# Reshaping a minibinder's interface with an FHA domain

The target is an FHA domain-containing protein from Pseudomonadota.

Target sequence: MAILAQLVDDVVVSKFDLKPGQLTIGRHPDNDVMIDDISVSGHHAVIEVVSSKYLDGALEFFIVDKGSKNGTFINEQSVNERERLVDGDVVRLAWNKFKLIDDGGNQLASTAHVLQ

Starting binder: MTDEQKAYLQGIFNFLFEYEPPLPTLHGMRRELVGELERKGLTRKAQVLDLIIRRQEFKERYREAAQ

Modelled complex:
Amino acid sequence: MAILAQLVDDVVVSKFDLKPGQLTIGRHPDNDVMIDDISVSGHHAVIEVVSSKYLDGALEFFIVDKGSKNGTFINEQSVNERERLVDGDVVRLAWNKFKLIDDGGNQLASTAHVLQ
Amino acid sequence: MTDEQKAYLQGIFNFLFEYEPPLPTLHGMRRELVGELERKGLTRKAQVLDLIIRRQEFKERYREAAQ
């Protein structure tokens, strides 16, 4: 199970489920995650969620910046176009911070069992 | 914000997320709890609490409208 948790001053103020497919994020109300903040572009970014072909039941995550005005960042490093997200990454869209929480660590532990 | 203030706010979010109180309850909580923090001059704590409750209000209003 994976979620995108919105953070304000290190407090979780919203949670959004991450399911296979796309999660759109932006100021426009048509987005799956609507951010009421003028600094956020109307269609700011998309999180792509795909089932891993290597780990049964595992999900892989990517973030795609859709030409945002104020940028998309992973752990304070700017996203050029498309970048991989992993458990614990902090994603920032303009002033808005989110944290990816994925129990895929169990999937990595399962892989370690196989690799031994 | 102090660690105590963050823990207070996180507890309220966790409660609202788990129990999903109906809109009248959420409106009362926002008026009274956020209002009290504002009157005490705890502006940032009040702002974050207001955001937490308003996000839950939006979620509940959407759910009721969709039946």

All structures and binding effects here are computed rather than measured, and could be wrong.

## Helix 1 and the target's Asp9 to Lys15 stretch

Changing leucine 9 to lysine and glutamine 10 to leucine in the starting binder yields a far looser predicted binder. In helix 1, Leu9 originally rests against target Val11, while Gln10 lies on target Val12 and hydrogen-bonds to its backbone. The mutant has no reliable bound position. Either a charge beside a greasy valine or the missing hydrogen bond could be responsible. The start remains the current lead.

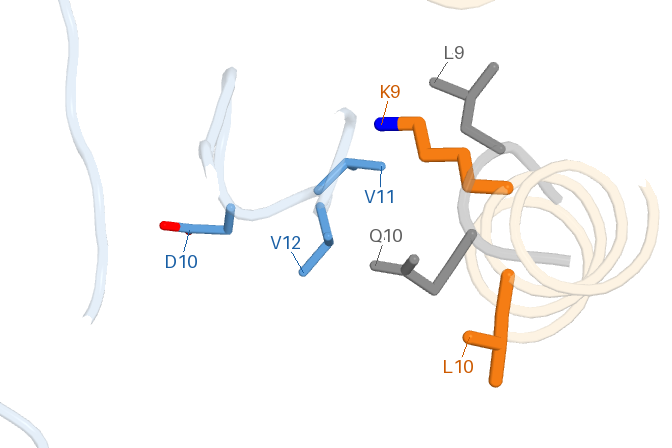
Leucine 9 to lysine and glutamine 10 to leucine, overlaid on the earlier pose, with old side chains gray, new ones orange and target Asp10, Val11 and Val12 blue. Only one of the repeated predictions is pictured each time, with dashes for its possible hydrogen bonds; the text follows the consensus of the predictions, so the two can differ.

With leucine 9 to tryptophan, predicted engagement with the target fades sharply. The binder can no longer be placed with confidence. Tryptophan is also hydrophobic, so its bulk probably fits poorly where leucine meets target Val11.

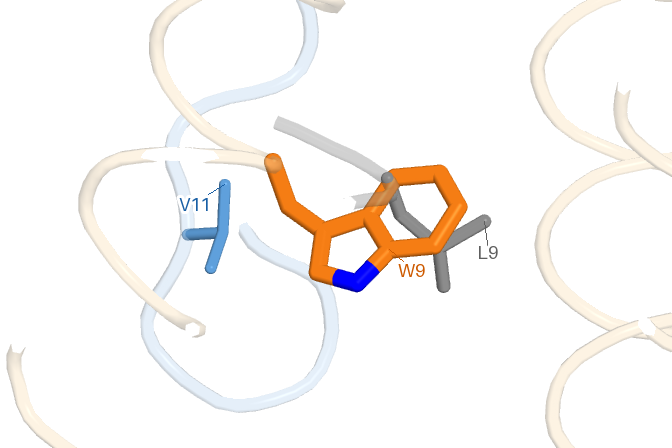
Leucine 9 to tryptophan, beside target Val11.

The predicted verdict on methionine 1 to glutamine with arginine 44 to alanine: greatly worsened. Both original residues meet target Asp9, Met1 by packing from the binder's N-terminal loop and Arg44 through a salt bridge from helix 3. No dependable complex emerges. Losing the charge pair is a plausible cause, though the two edits cannot be separated.

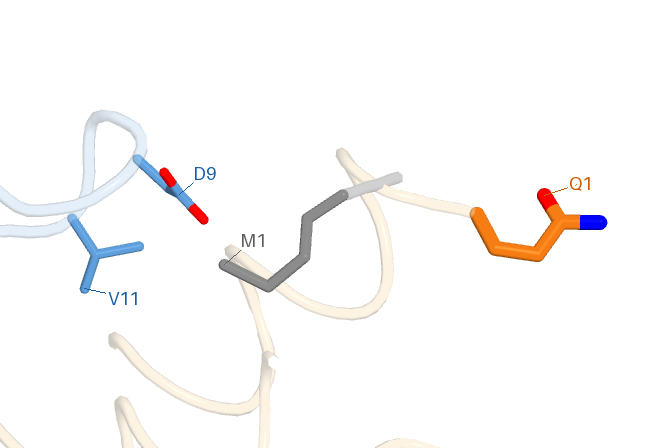
Methionine 1 to glutamine, overlaid on the earlier pose, with target Asp9 and Val11.

The glutamine 10 to aspartate mutant is modelled as a severely compromised binder. Its placement is uncertain. Aspartate is shorter than glutamine and cannot donate a hydrogen bond to the backbone of target Val12, which may explain the loss.

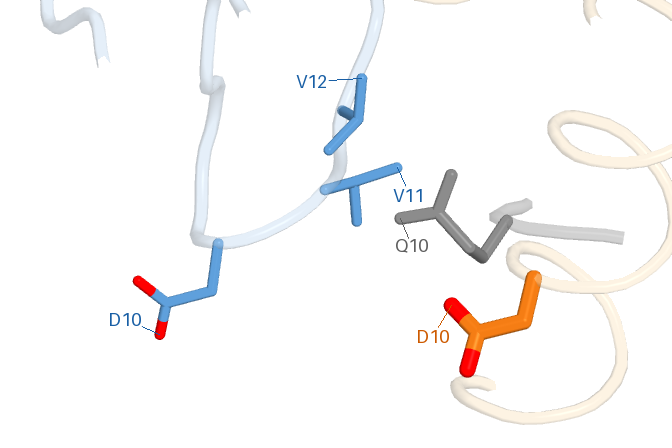
Glutamine 10 to aspartate, overlaid on the earlier pose, with target Asp10, Val11 and Val12.

Glutamine 10 to methionine is predicted to yield a much looser binder. Methionine has similar reach and no charge, yet it also gives no convincing complex. Together with the aspartate result, this suggests that the amide's bond to the backbone of target Val12 is what makes glutamine suitable.

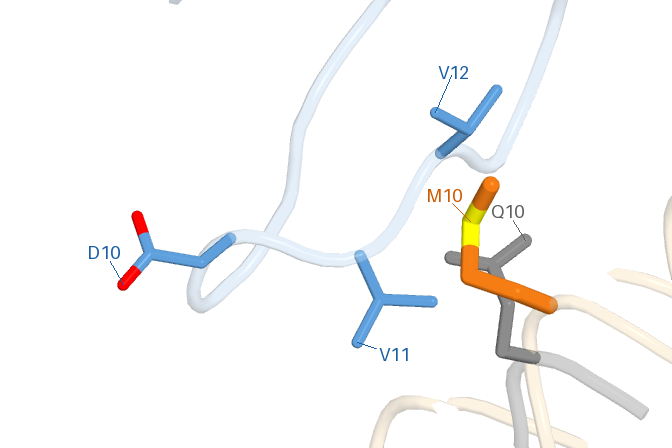
Glutamine 10 to methionine, near target Asp10, Val11 and Val12.

With lysine 6 to glutamine and phenylalanine 13 to methionine, engagement is expected to fall steeply. In the current lead, Lys6 touches target Asp10 and Val11 and forms a salt bridge with the aspartate, while Phe13 lies along the target strand from Val12 to Lys15. The mutant gives up both a charge and a ring, and its bound position is too uncertain to show which matters.

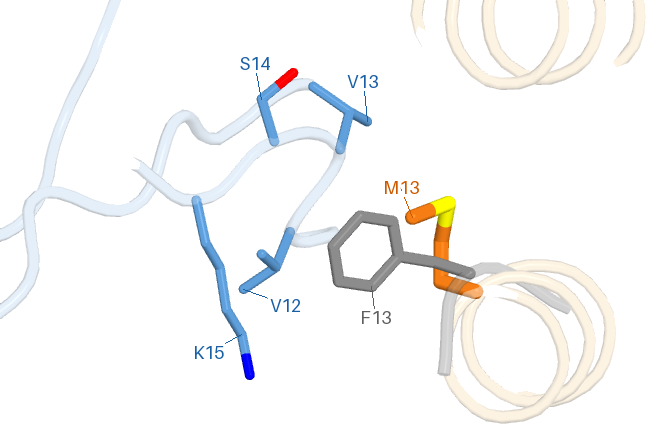
Phenylalanine 13 to methionine, overlaid on the earlier pose, along target Val12 to Lys15.

## Helices 1 and 3 along the target strand

The predicted verdict on arginine 55 to asparagine: improved. Arg55, in helix 3, hydrogen-bonds to target Gln6. Asn55 instead bonds to target Ser14 and the backbone of target Val13. A short amide seems well suited to the strand's polar groups, and has less flexibility to lose than arginine. This mutant becomes the current lead.

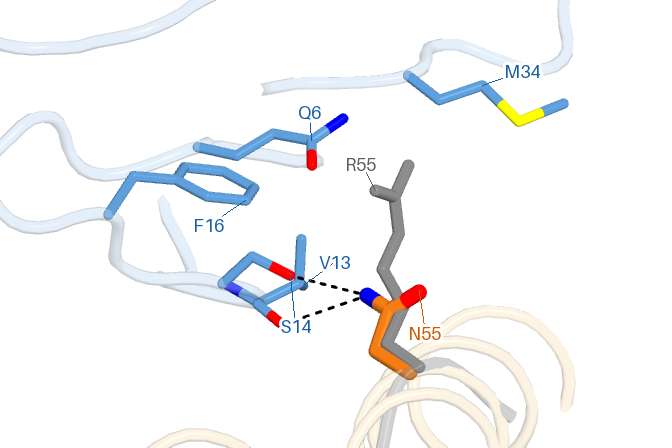
Arginine 55 to asparagine, with target Gln6, Val13, Ser14, Phe16 and Met34.

The mutant combining phenylalanine 13 to alanine and lysine 45 to methionine is modelled as an improved binder. Ala13 only grazes target Val12, but binder Phe17, one turn along helix 1, now covers target Val12, Val13 and Ser14 as well as Lys15. Removing one ring may let the other settle onto the strand. Position 45, in helix 3, makes no lasting target contact before or after, though an indirect contribution is possible. Both edits carry forward.

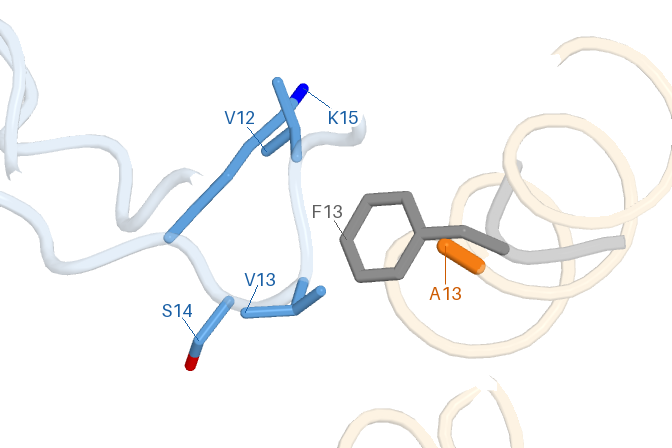
Phenylalanine 13 to alanine, along target Val12 to Lys15.

Asparagine 55 to leucine with lysine 59 to tryptophan yields a far looser predicted binder. Leu55 touches target Val13 but cannot bond to its backbone as Asn55 does. Further along helix 3, Trp59 keeps lysine's contact with target Phe16 but loses its hydrogen bonds to target Ser14 and the Lys15 backbone. Binder Phe58 also leaves target Pro29 and Met34. Greasy bulk appears to be a poor substitute for polar contacts here, and neither edit is kept.

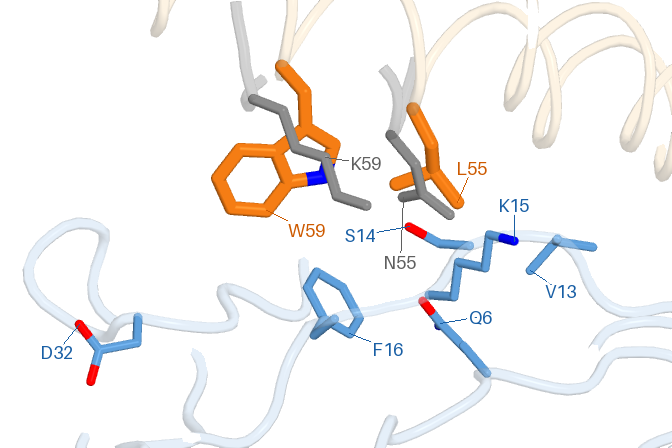
Asparagine 55 to leucine and lysine 59 to tryptophan, near target Val13 to Phe16.

With leucine 9 to tyrosine and asparagine 14 to arginine, predicted engagement drops sharply. No trustworthy bound arrangement is found. Binder Asn14 has no steady target contact to lose, whereas Leu9 sits against target Val11. Crowding by the ring would agree with the tryptophan result at position 9, although the new arginine may also contribute.

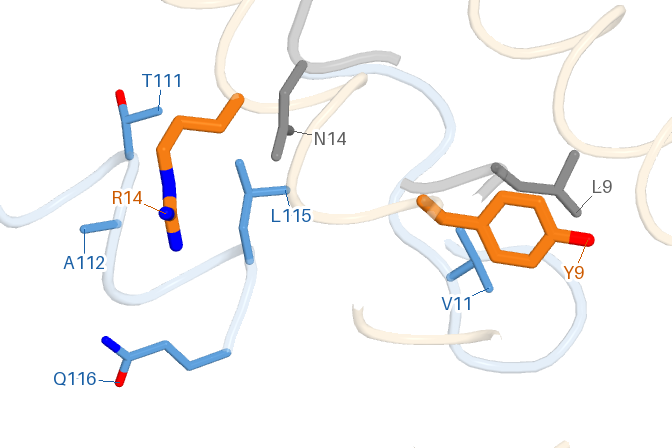
Leucine 9 to tyrosine and asparagine 14 to arginine, with target Val11, Thr111 and Leu115.

The computed verdict on phenylalanine 17 to tyrosine: worsened. Tyr17 gains hydrogen bonds to the backbone of target Val12, Val13 and Ser14 and still lies against Ser14 and Lys15. However, it loses phenylalanine's packing on both valines, and binder Phe58 loses target Pro29. The new bonds apparently do not repay the lost packing and the cost of stripping water from a hydroxyl. Phe17 stays.

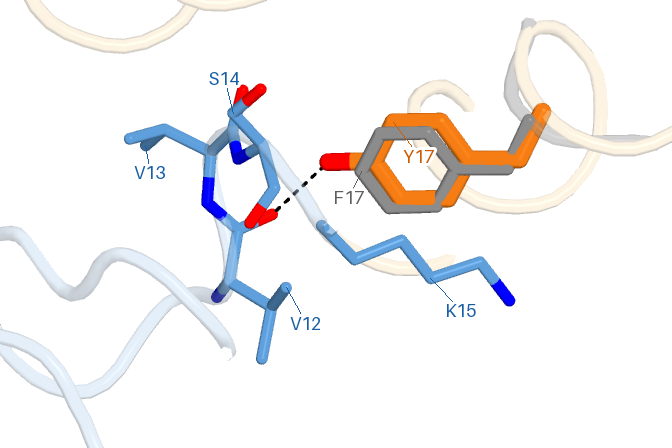
Phenylalanine 17 to tyrosine, along target Val12 to Lys15.

The mutant with glutamine 10 to phenylalanine and phenylalanine 17 to threonine is predicted to be a badly compromised binder. It has no well-defined position on the target. Phe10 cannot reproduce glutamine's bond to the backbone of target Val12, and Thr17 is probably too small to cover the strand from Val12 to Lys15. Either loss might suffice.

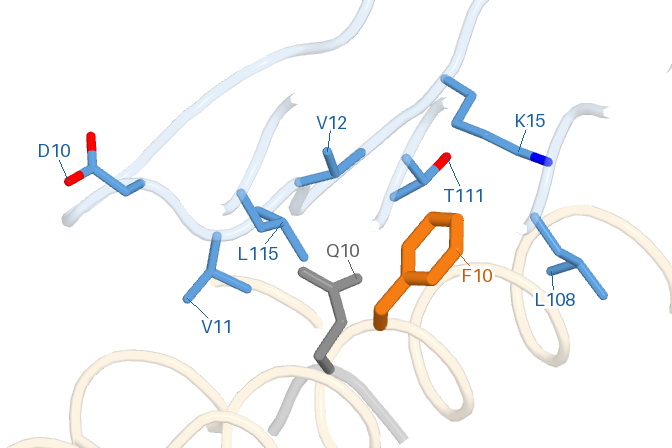
Glutamine 10 to phenylalanine, with target Val11, Val12, Thr111 and Leu115.

## The target's acidic loops and their neighbours

With leucine 9 to phenylalanine and valine 48 to aspartate, engagement is expected to weaken greatly. The complex cannot be modelled with confidence. Another ring replaces leucine against target Val11. Meanwhile Val48, which lightly brushes target Val8, Asp9 and Val13 from helix 3, becomes an acid. Crowding at position 9 and repulsion from target Asp9 are both plausible.

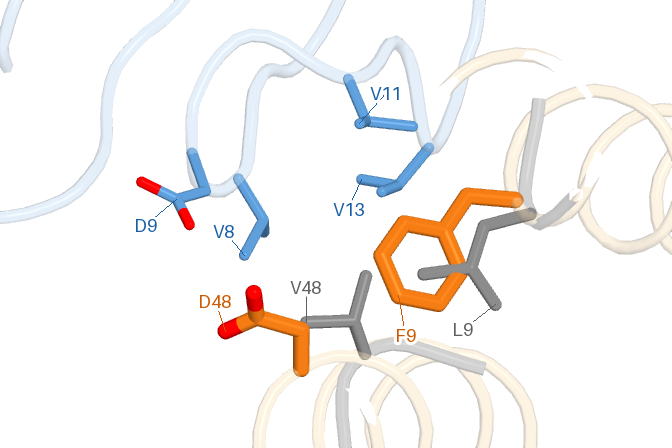
Leucine 9 to phenylalanine and valine 48 to aspartate, with target Val8, Asp9, Val11 and Val13.

Arginine 44 to glutamate with lysine 59 to methionine yields a looser predicted binder. Glu44 puts a negative charge near target Asp9 in place of a salt bridge. Met59 still touches target Phe16 but lacks lysine's hydrogen bonds to the strand. Binder Lys6 and Leu9 also lose their packing on target Asp10 and Val11, respectively. New hydrogen bonds from Asn55 to target Ser14 and from Tyr62 to target Asp32 seem insufficient to compensate. Charge repulsion is a likely contributor, and the current lead stands.

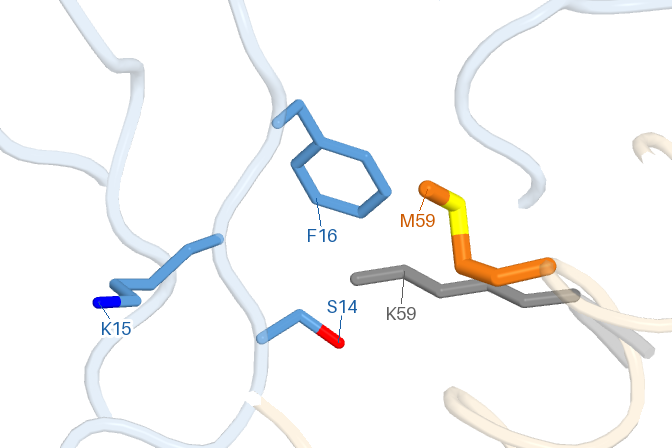
Lysine 59 to methionine, with target Ser14, Lys15 and Phe16.

The predicted verdict on lysine 59 to alanine with tyrosine 62 to lysine: improved. Ala59 gives up lysine's contacts with target Ser14, Lys15 and Phe16. Late in helix 3, Tyr62 only skims target Pro29 and Asn31, whereas Lys62 hydrogen-bonds to the Asn31 backbone. Binder Asn55 also moves from packing on target Ser14 to hydrogen-bonding with it. A lysine may suit a target loop containing Asp30 and Asp32, but neither edit is tested alone. Both join the current lead.

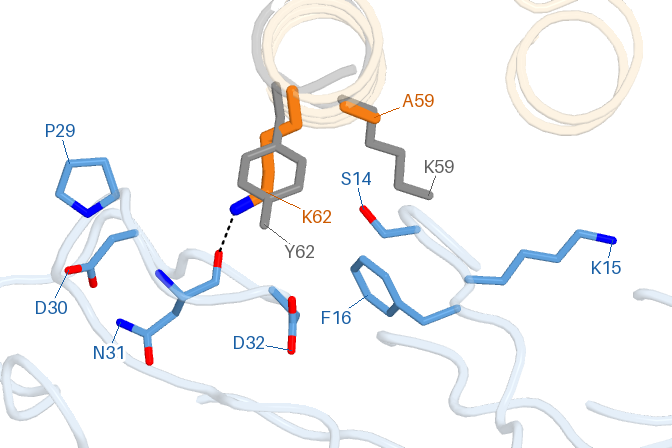
Lysine 59 to alanine and tyrosine 62 to lysine, with target Ser14 to Phe16 and Pro29 to Asp32.

The mutant with lysine 6 to phenylalanine and valine 48 to arginine is modelled as a much weaker binder. Phe6 lies against target Asp10, Val11 and Leu115, but lysine's salt bridge to Asp10 is gone. Arg48 replaces valine's glancing contacts with packing on target Val8 and a salt bridge to target Asp9. Binder Met1 shifts from target Asp9 to Val11, and Gln10 gains target Leu115. These contacts do not readily explain so large a decline, though the lost Asp10 pairing may matter. Neither edit is kept.

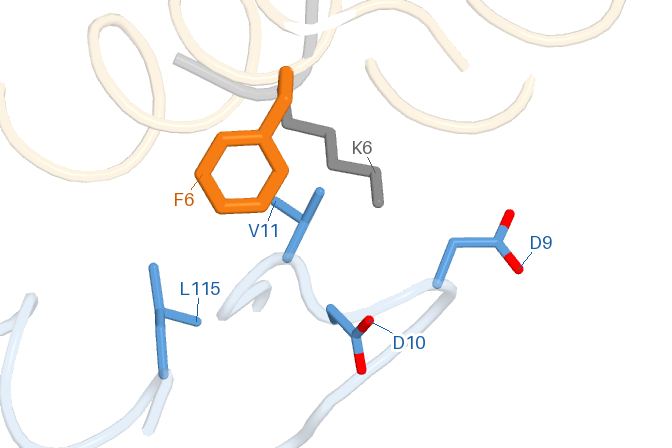
Lysine 6 to phenylalanine, with target Asp9, Asp10, Val11 and Leu115.

## The whole interface

The best design is predicted to bind far better than the start, with a confidently modelled interface. It carries phenylalanine 13 to alanine, lysine 45 to methionine, arginine 55 to asparagine, lysine 59 to alanine and tyrosine 62 to lysine.

Final binder: MTDEQKAYLQGIANFLFEYEPPLPTLHGMRRELVGELERKGLTRMAQVLDLIIRNQEFAERKREAAQ

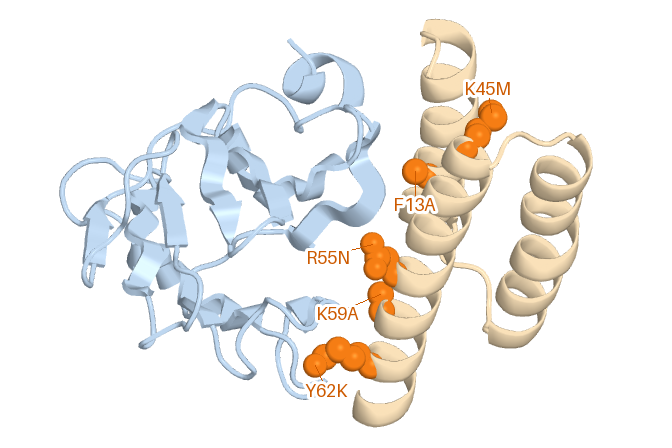
The final complex, with the target pale blue, the binder pale orange and side chains that differ from the start as orange spheres.

The predictions favor a binder that combines hydrophobic packing with backbone hydrogen bonds along the target strand from Val11 to Lys15. Binder Leu9 meets target Val11, Leu51 and Ile52 meet target Val13, and Phe17 spans the strand, apparently helped by a small residue at position 13. Amides at binder positions 10 and 55 supply the backbone bonds.

Around that core, they favor positive side chains facing the acidic loops: Lys6 at target Asp10, Arg44 at target Asp9 and Lys62 at the backbone of target Asn31. Binder Phe58 covers target Pro29 and Met34, and Asn14 bonds to target Thr111, while position 59 can be small.

The single edits argue against great bulk at position 9, losing the amide at position 10 and adding a hydroxyl at position 17. Less directly, the paired edits argue against removing the salt bridges or placing acids near target Asp9.